Scientist: The target is the thiol:disulfide interchange protein DsbD N-terminal domain-containing protein from Flavobacterium.

Target sequence: MQKSISVVLKSIFGKSKKTPKPITWEIKTKKTGFNTYEIHIIAFVSHPWWIYPQESTRDGIFPTAIKFEENTFLSLIGKPQEIGVLKEVYDETSKTKIRFYASAVIFVQEIIVYRQPELLTAKIIFTACTAKGCLNPQEMEFKIELD

Starting minibinder: MKLFLIFEVDGEPVLTLKLNSNGSISVVKKSEELKKLTKEDKKEFFKELKKVFESKETRDLFKSLEGDDGYEYHYEFFDNMDEDEFLVLFDYFQ

Backbone model:
């Protein structure tokens, strides 16, 4: 017996207005144990933009940086993991390989919480680029509730 | 306006995504059957997704959302996504 697989797009009539950005960020938390959490930082990357991984592959490439405000209520467990398709192209101008994410990437930071804070502050520093050029590095700040 | 992308197996929804006007995506429904899908099934969803987004009906729908840049963003997002990128996101929502 053969499965029937399909995709449906549905709409409900209405109106709203928003101007899209090269990158749309969304933060989610996931409790993974008694006092452990994952902080998921999701980048939705608009075509034809891209952003960079956390580790720089070369000079002149602006890595994505994820920083959490220091406090005594929690500790970070390791560096954020990256979930995405890391693309690679050879840049003739710089004579180097450039690694980047298009479409989407998820950064996942594991933390251990000693005392429940009201809010956790995270900063994301990133550079959005196209084949035509890059914007100046941008900084986004997020206040995150842990439940 | 609410816009939903619905993935179905044998006519039953297994994953329903809300496409938000700010360009983000929310998970509305995620069934346990989704976790059982093979890589081949997920590739078939990608083929069906491309057919949906390449249709005139879909293009006309997004045109009718004129002035709602977040929804235009979703069209470009899915239309330009490659198979590997789709698999990463599909598995993430699982």
């Amino acid at each position: 017996m053969q499965k029937s697989i399909s995709v449906v797009l549905k709409s409900i009539f209405g109106k709203s207005k928003k101007t899209p950005k090269p990158i749309t960020w969304e933060i989610k938390t996931k409790k993974t144990g008694f006092n452990t959490y994952e902080i998921h930082i999701i980048a939705f990357v608009s075509h034809p933009w891209w952003i960079y991984p956390q580790e720089s592959t070369r000079d002149g490439i602006f890595p994505t940086a994820i920083k959490f405000e220091e406090n005594t209520f929690l500790s970070l467990i390791g560096k954020p993991q990256e979930i995405g398709v890391l693309k690679e192209v050879y840049d003739e101008t710089s004579k180097t390989k450039i690694r980047f994410y298009a479409s989407a990437v998820i950064f996942v930071q594991e933390i251990i919480v000693y005392r429940q804070p009201e809010l956790l502050t995270a900063k994301i520093i990133f550079t959005a680029c196209t084949a035509k050029g890059c914007l100046n590095p941008q900084e986004m700040e997020f206040k995150i509730e842990l439940d | 306006m609410k816009l939903f992308l619905i993935f179905e197996v044998d006519g039953e929804p297994v994953l329903t995504l809300k496409l938000n006007s700010n360009g983000s995506i929310s998970v509305v429904k995620k069934s346990e059957e989704l976790k059982k899908l093979t890589k081949e099934d997920k590739k078939e969803f990608f083929k069906e997704l491309k057919k949906v987004f390449e249709s005139k009906e879909t293009r006309d729908l997004f045109k009718s959302l004129e002035g709602d840049d977040g929804y235009e963003y979703h069209y470009e997002f899915f239309d330009n996504m490659d198979e590997d990128e789709f698999l990463v996101l599909f598995d993430y929502f699982q």

All structures and binding effects here are computed predictions, not measurements.

Binder V9 rests against target K3, and binder S24 against target F44. What's the predicted binding outcome of V9Y/S24I?

Colleague: A large reduction, so the starting design remains our baseline. Y9 reaches target K3, S4 and I5, and I24 still meets F44. However, binder D10 loses its hydrogen bonds to target S4. The bulky tyrosine may disturb that neighboring pairing, though S24I could share the blame.

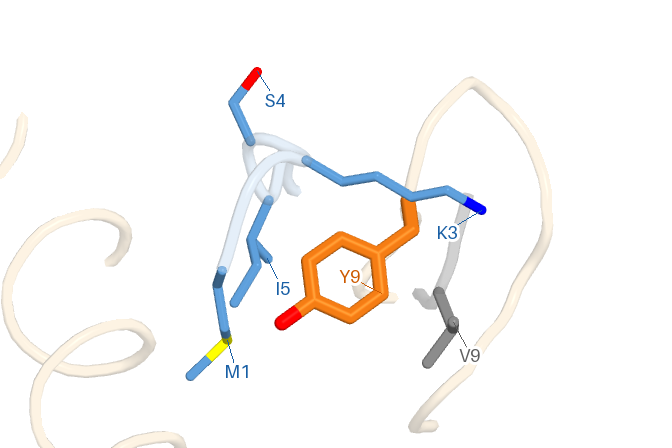
V9Y is shown with the old side chain gray, the new one orange, and target M1, K3, S4 and I5 blue. Each close-up shows one of several predicted models, with close polar atoms joined by dashes; only those that persist from model to model count as bonds in the text.

Scientist: Binder I6 pairs backbones with target V8 and touches K10, while binder D10 hydrogen-bonds to target S4. Is I6E/D10N expected to be affinity-enhancing or affinity-reducing?

Colleague: Expected to be neither, so the baseline stays. Both positions keep their hydrogen bonds, and E6 adds a salt bridge to target K10. Lost packing on target L9 and A104 may offset that gain.

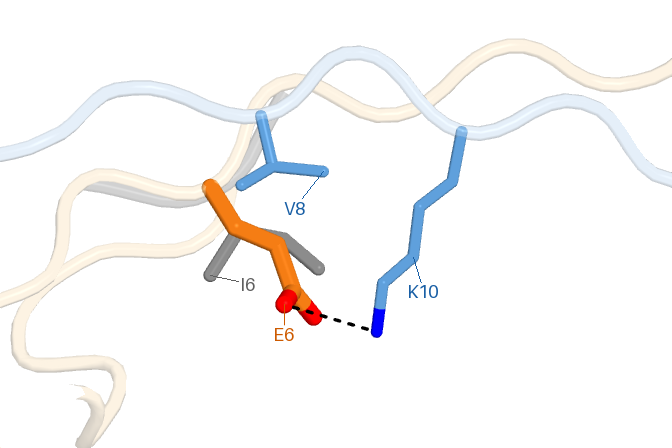
I6E is shown with target V8 and K10.

Scientist: Binder D10 bonds to target S4, and binder L49 only grazes target V7. Does D10N/L49A show enhanced predicted affinity over the baseline?

Colleague: No, diminished. N10 keeps the bonds to S4 and A49 sits against V7, while binder L89 leaves target A104. The contacts at the replaced positions don't explain the decline.

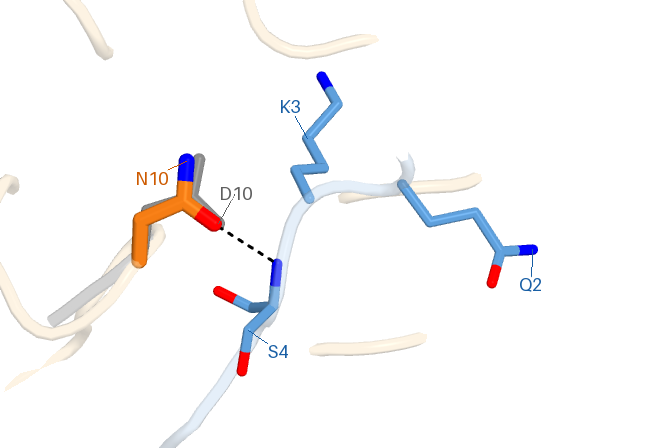
D10N is shown with target Q2, K3 and S4.

Scientist: In the binder's loops, G67 has no lasting target contact and M81 just brushes target S103. What's the modelled binding outcome of G67H/M81L?

Colleague: A reduction. H67 stays off the target, and L81 still only brushes S103. Glycine allows turns that other residues resist, so loop strain is possible, but this mutant doesn't separate the two replacements.

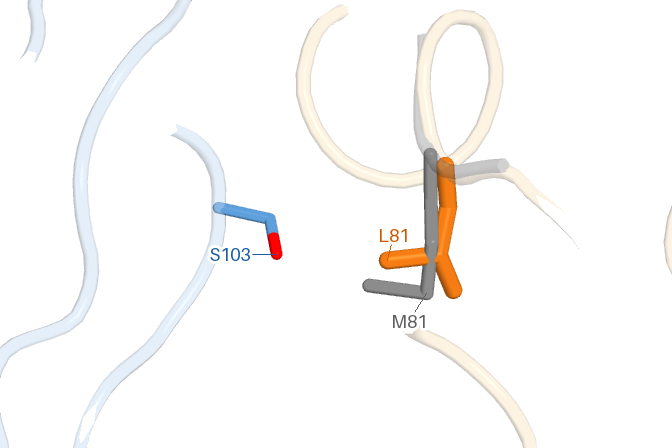
M81L is shown with target S103.

Scientist: Binder F45, on the second helix, lies against target I5 and S6, and binder D82 forms a salt bridge with target K87. Is F45Y/D82E expected to enhance or reduce affinity?

Colleague: Expected to reduce it greatly. Y45 keeps those contacts and adds target V7, and E82 keeps the bridge. Packing on target L9 and A104 is lost, but that also happened with the neutral I6E/D10N, so the size of the drop is unexplained.

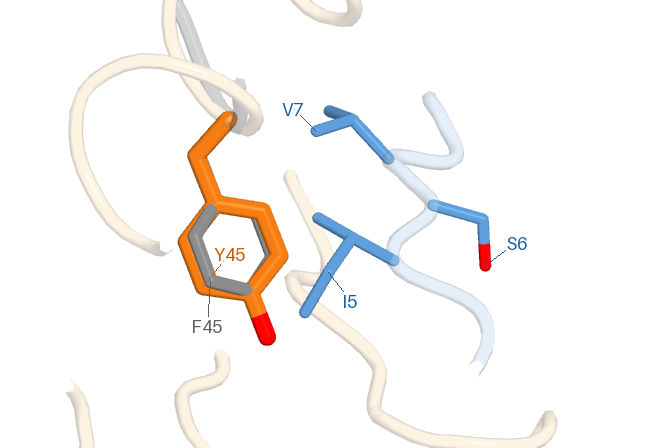
F45Y is shown with target I5, S6 and V7.

Scientist: Binder L37 skims target K3, and binder V88, on the last helix, sits against target I83 and G84. Does L37M/V88K show enhanced computed affinity over the baseline?

Colleague: No, sharply diminished. M37 still skims K3. K88 keeps its neighbors and adds target V85, but binder L89 loses target A104. A charged side chain may suit this nonpolar patch poorly, although its effect isn't isolated.

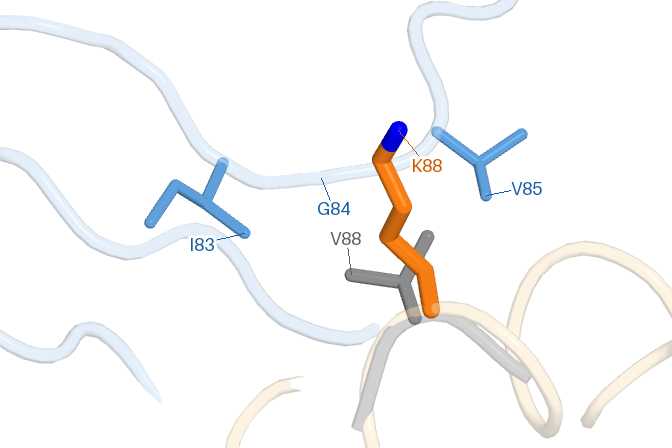
V88K is shown with target I83, G84 and V85.

Scientist: On the binder's first strand, L5 touches target V7, and E8 hydrogen-bonds to target S6 through backbone and side chain. What's the predicted binding outcome of L5H/E8L?

Colleague: A reduction. Neither new residue holds a target contact, the binder shifts, and its K2 loses a backbone bond to target I12. Exchanging nonpolar and polar character at these positions probably unsettles the strand pairing.

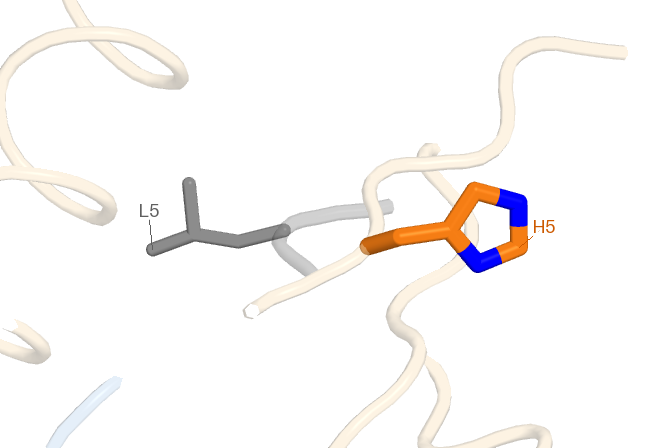
L5H is shown with the old binder overlaid on the new pose and no target residue near enough to draw.

Scientist: Binder K2 pairs backbones with target I12, and binder F77, on the fourth helix, leans on target S103. Is K2E/F77T expected to be affinity-enhancing or affinity-reducing?

Colleague: Expected to be enhancing, and this mutant becomes the baseline. T77 hydrogen-bonds to the backbone of target H47, while E2 lightly touches target F13, G14 and K15. The binder shifts, pairing its M1 and F4 with target K15 and F13. A small hydroxyl-bearing residue may fit the H47 loop better, and glutamate may suit the lysine-rich target segment, but neither earns separate credit.

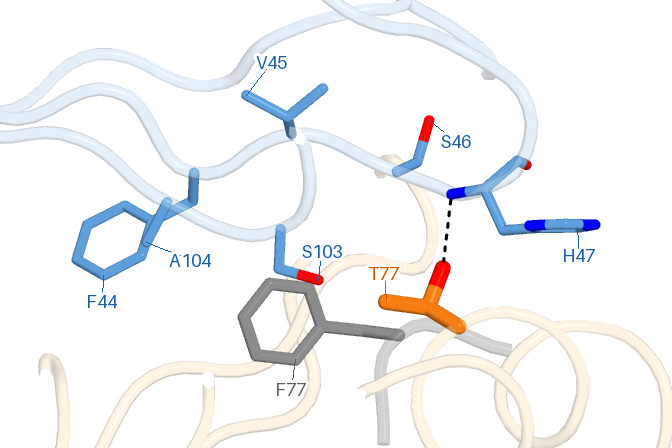
F77T is shown with target F44, V45, S46, H47, S103 and A104.

Scientist: Now binder K18 forms a salt bridge with target E26, and binder N22 hydrogen-bonds to target K21, P22, T24, F44 and S46. Does K18N/N22T show enhanced predicted affinity over this baseline?

Colleague: No, diminished. N18 loses hold of the target. T22 bonds to K21, T24 and S46 but no longer to P22 or F44. Removing both the charge and the amide's bonding options probably thins this polar network.

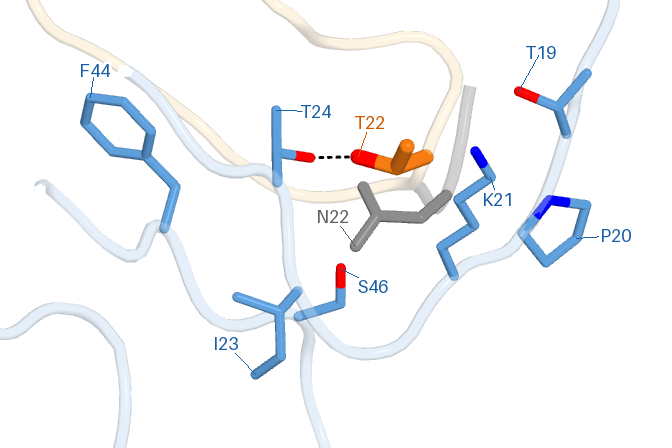
N22T is shown with target T19, P20, K21, I23, T24, F44 and S46.

Scientist: In the baseline, binder I6 pairs backbones with target K10 and S11 and touches F13. Binder E44, on the second helix, has no stable target partner. What's the computed binding outcome of I6E/E44K?

Colleague: An improvement, so both replacements join the baseline. The binder shifts again: E6 pairs with target V8 and forms a salt bridge with K10, while K44 lies against target I5. The bridge may help set the strand's alignment. Yet it brought no net gain in I6E/D10N, so the benefit may depend on K44 or the changed background.

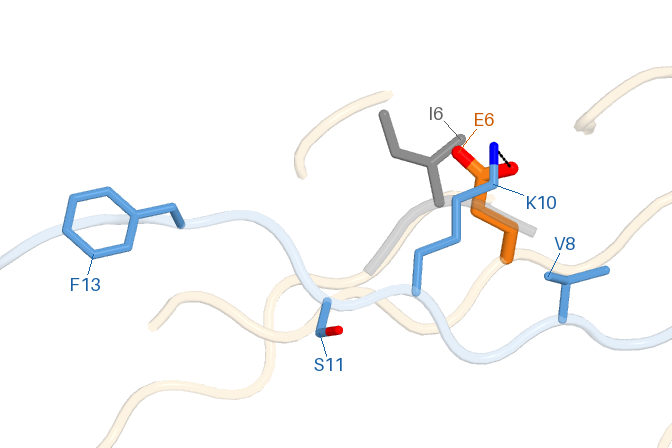
I6E is shown with target V8, K10, S11 and F13.

Scientist: Binder D10 touches target K3 and bonds to S4, and binder N80 rests on target H47. Is D10N/N80Y expected to enhance or reduce affinity?

Colleague: Expected to do neither, so it isn't kept. N10 and Y80 preserve those same contacts. Position 10 seems to need hydrogen bonding more than charge, and the ring at 80 finds no additional partner.

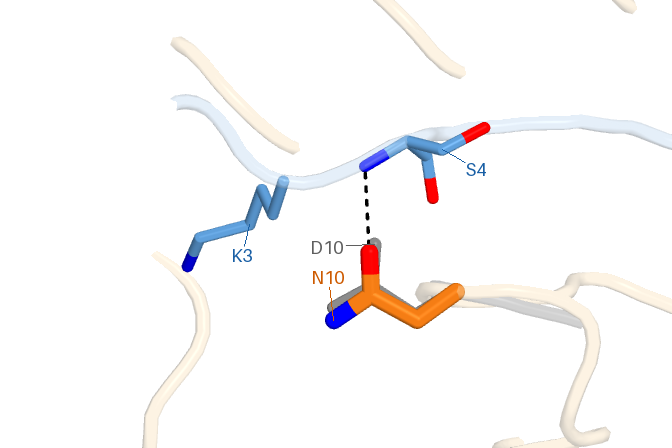
D10N is shown with target K3 and S4.

Scientist: L34 and F46, on the binder's first two helices, make no persistent target contact. Does L34V/F46Y show enhanced modelled affinity over the baseline?

Colleague: No, diminished. Neither new residue engages the target, but binder L5 loses target V7 and binder L89 loses target A104. Altered packing within the binder may be passed on to the interface.

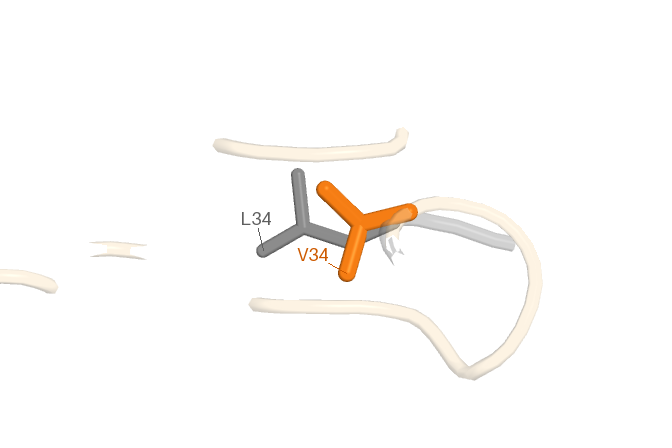
L34V is shown with no target residue close enough to draw.

Scientist: Binder P13, on the second strand, and D60, on the third helix, also lack regular target contacts. What's the predicted binding outcome of P13V/D60E?

Colleague: No meaningful shift, and the baseline stays. V13 and E60 remain off the interface, which probably explains the tolerance. Binder L5 loses target V7 here too, so that loss alone needn't be costly.

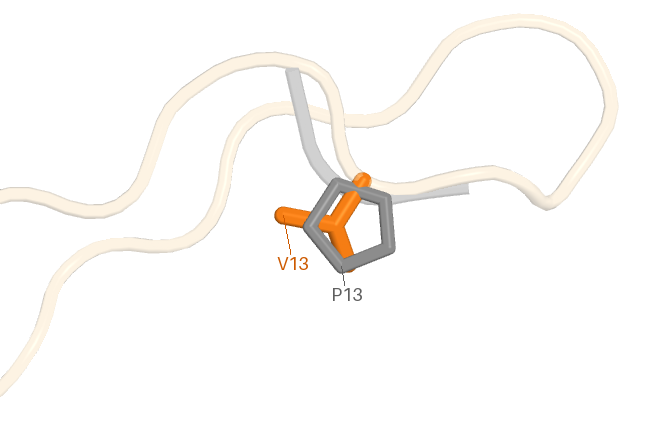
P13V is shown with no target residue within drawing range.

Scientist: Binder L49 now sits against target V7, and binder F93, on the last helix, against target F44. Is L49A/F93L expected to be affinity-enhancing or affinity-reducing?

Colleague: Expected to be strongly reducing. A49 still meets V7, but L93 loses F44. Binder Y73 and V88 also come away from target P22 and I106, respectively. Losing the contact between aromatic rings is a plausible cause, though both replacements remove nonpolar bulk.

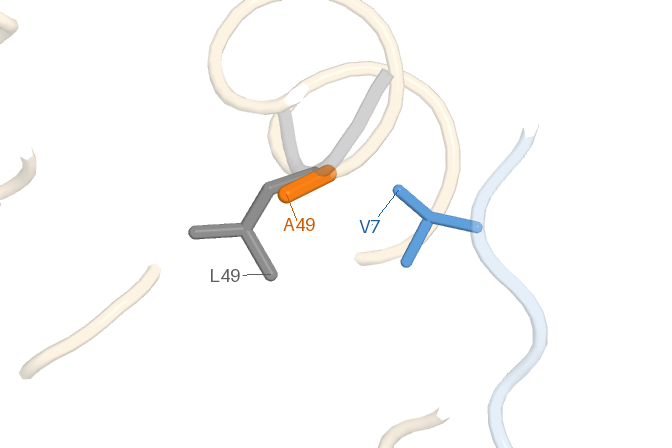
L49A is shown with target V7.

Scientist: Binder E8 hydrogen-bonds to target S6, and binder F45 covers target I5, S6 and V7. Does E8K/F45L show enhanced predicted affinity over the baseline?

Colleague: No, diminished. K8 keeps the backbone pairing and touches target V8 but loses the other bond to S6, while L45 reaches only I5. Either loss could loosen the hold on this target strand.

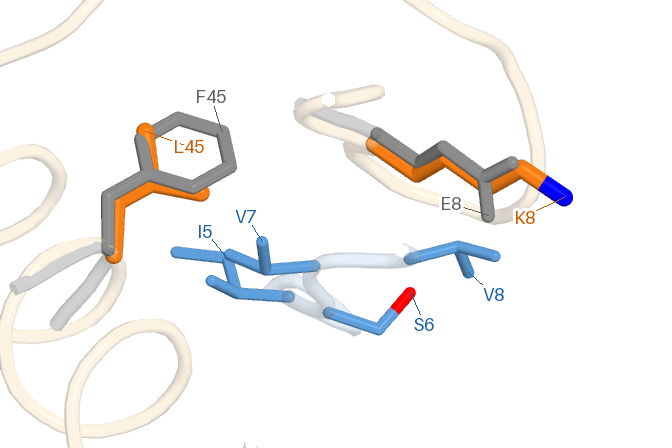
E8K and F45L are shown with target I5, S6, V7 and V8.

Scientist: With binder L49 against target V7 and binder N80 against target H47, what's the modelled binding outcome of L49A/N80Y?

Colleague: No meaningful shift, so the baseline holds. A49 and Y80 retain those contacts. Alanine at 49 is tolerable in this pairing, which points toward F93L, or its combination with L49A, as the source of the large drop in L49A/F93L.

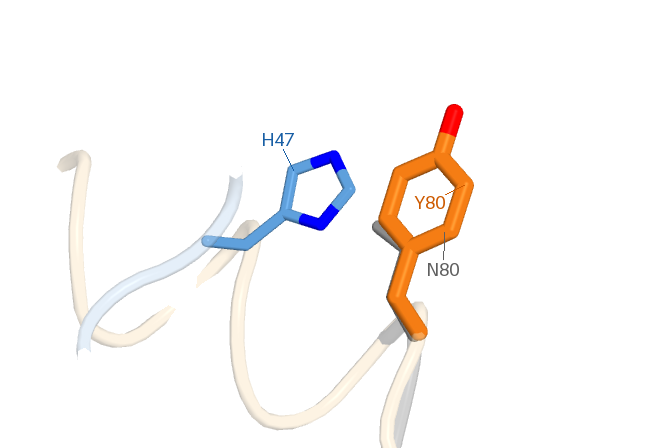
N80Y is shown with target H47.

Scientist: Which design comes out best overall?

Colleague: The one carrying K2E/I6E/E44K/F77T. It is predicted to bind far better than the starting design, and its interface is modelled with confidence.

Its sequence: MELFLEFEVDGEPVLTLKLNSNGSISVVKKSEELKKLTKEDKKKFFKELKKVFESKETRDLFKSLEGDDGYEYHYETFDNMDEDEFLVLFDYFQ

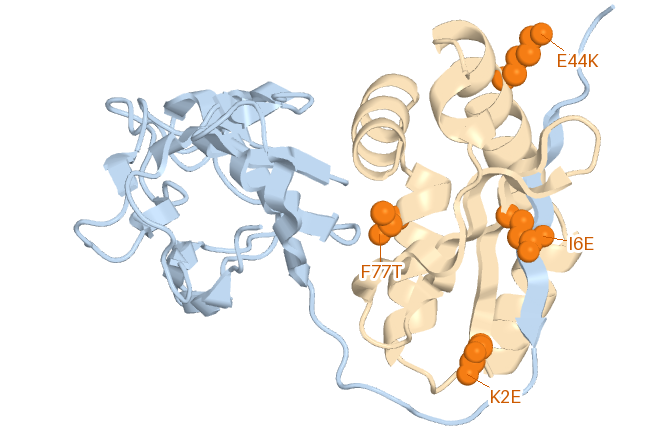
The final complex is shown with the target pale blue, the binder pale orange, and side chains that differ from the start as orange spheres.

Scientist: So what does this target want from a binder?

Colleague: The predictions favor a strand that pairs with the target's N-terminal segment, with binder positions 2, 4, 6, 8 and 10 bonding to the backbones of target I12, K10, V8, S6 and S4. The preferred design has glutamate at 2, at 6 beside target K10, and at 8 beside target S6. Position 10 appears to accept aspartate or asparagine. Nonpolar binder L5 and F45 cover the stretch from target I5 to L9, with binder K44 alongside I5.

On the target's folded body, they favor polar binder residues at the loops: N22 by target K21 and a small T77 by target H47. Acidic binder D82 and E85 meet target K87. The binder's last helix supplies nonpolar V88 and L89 and aromatic Y92 and F93 to the patch around target F44, A104 and I106.

The predictions disfavor mutants with histidine at binder position 5, tyrosine at 9, lysine at 88, a substitute for F45 or F93, or a thinner polar network at 18 and 22. Replacements away from the interface can cost predicted affinity too. Because every mutant changes two positions, each single-residue preference remains an inference.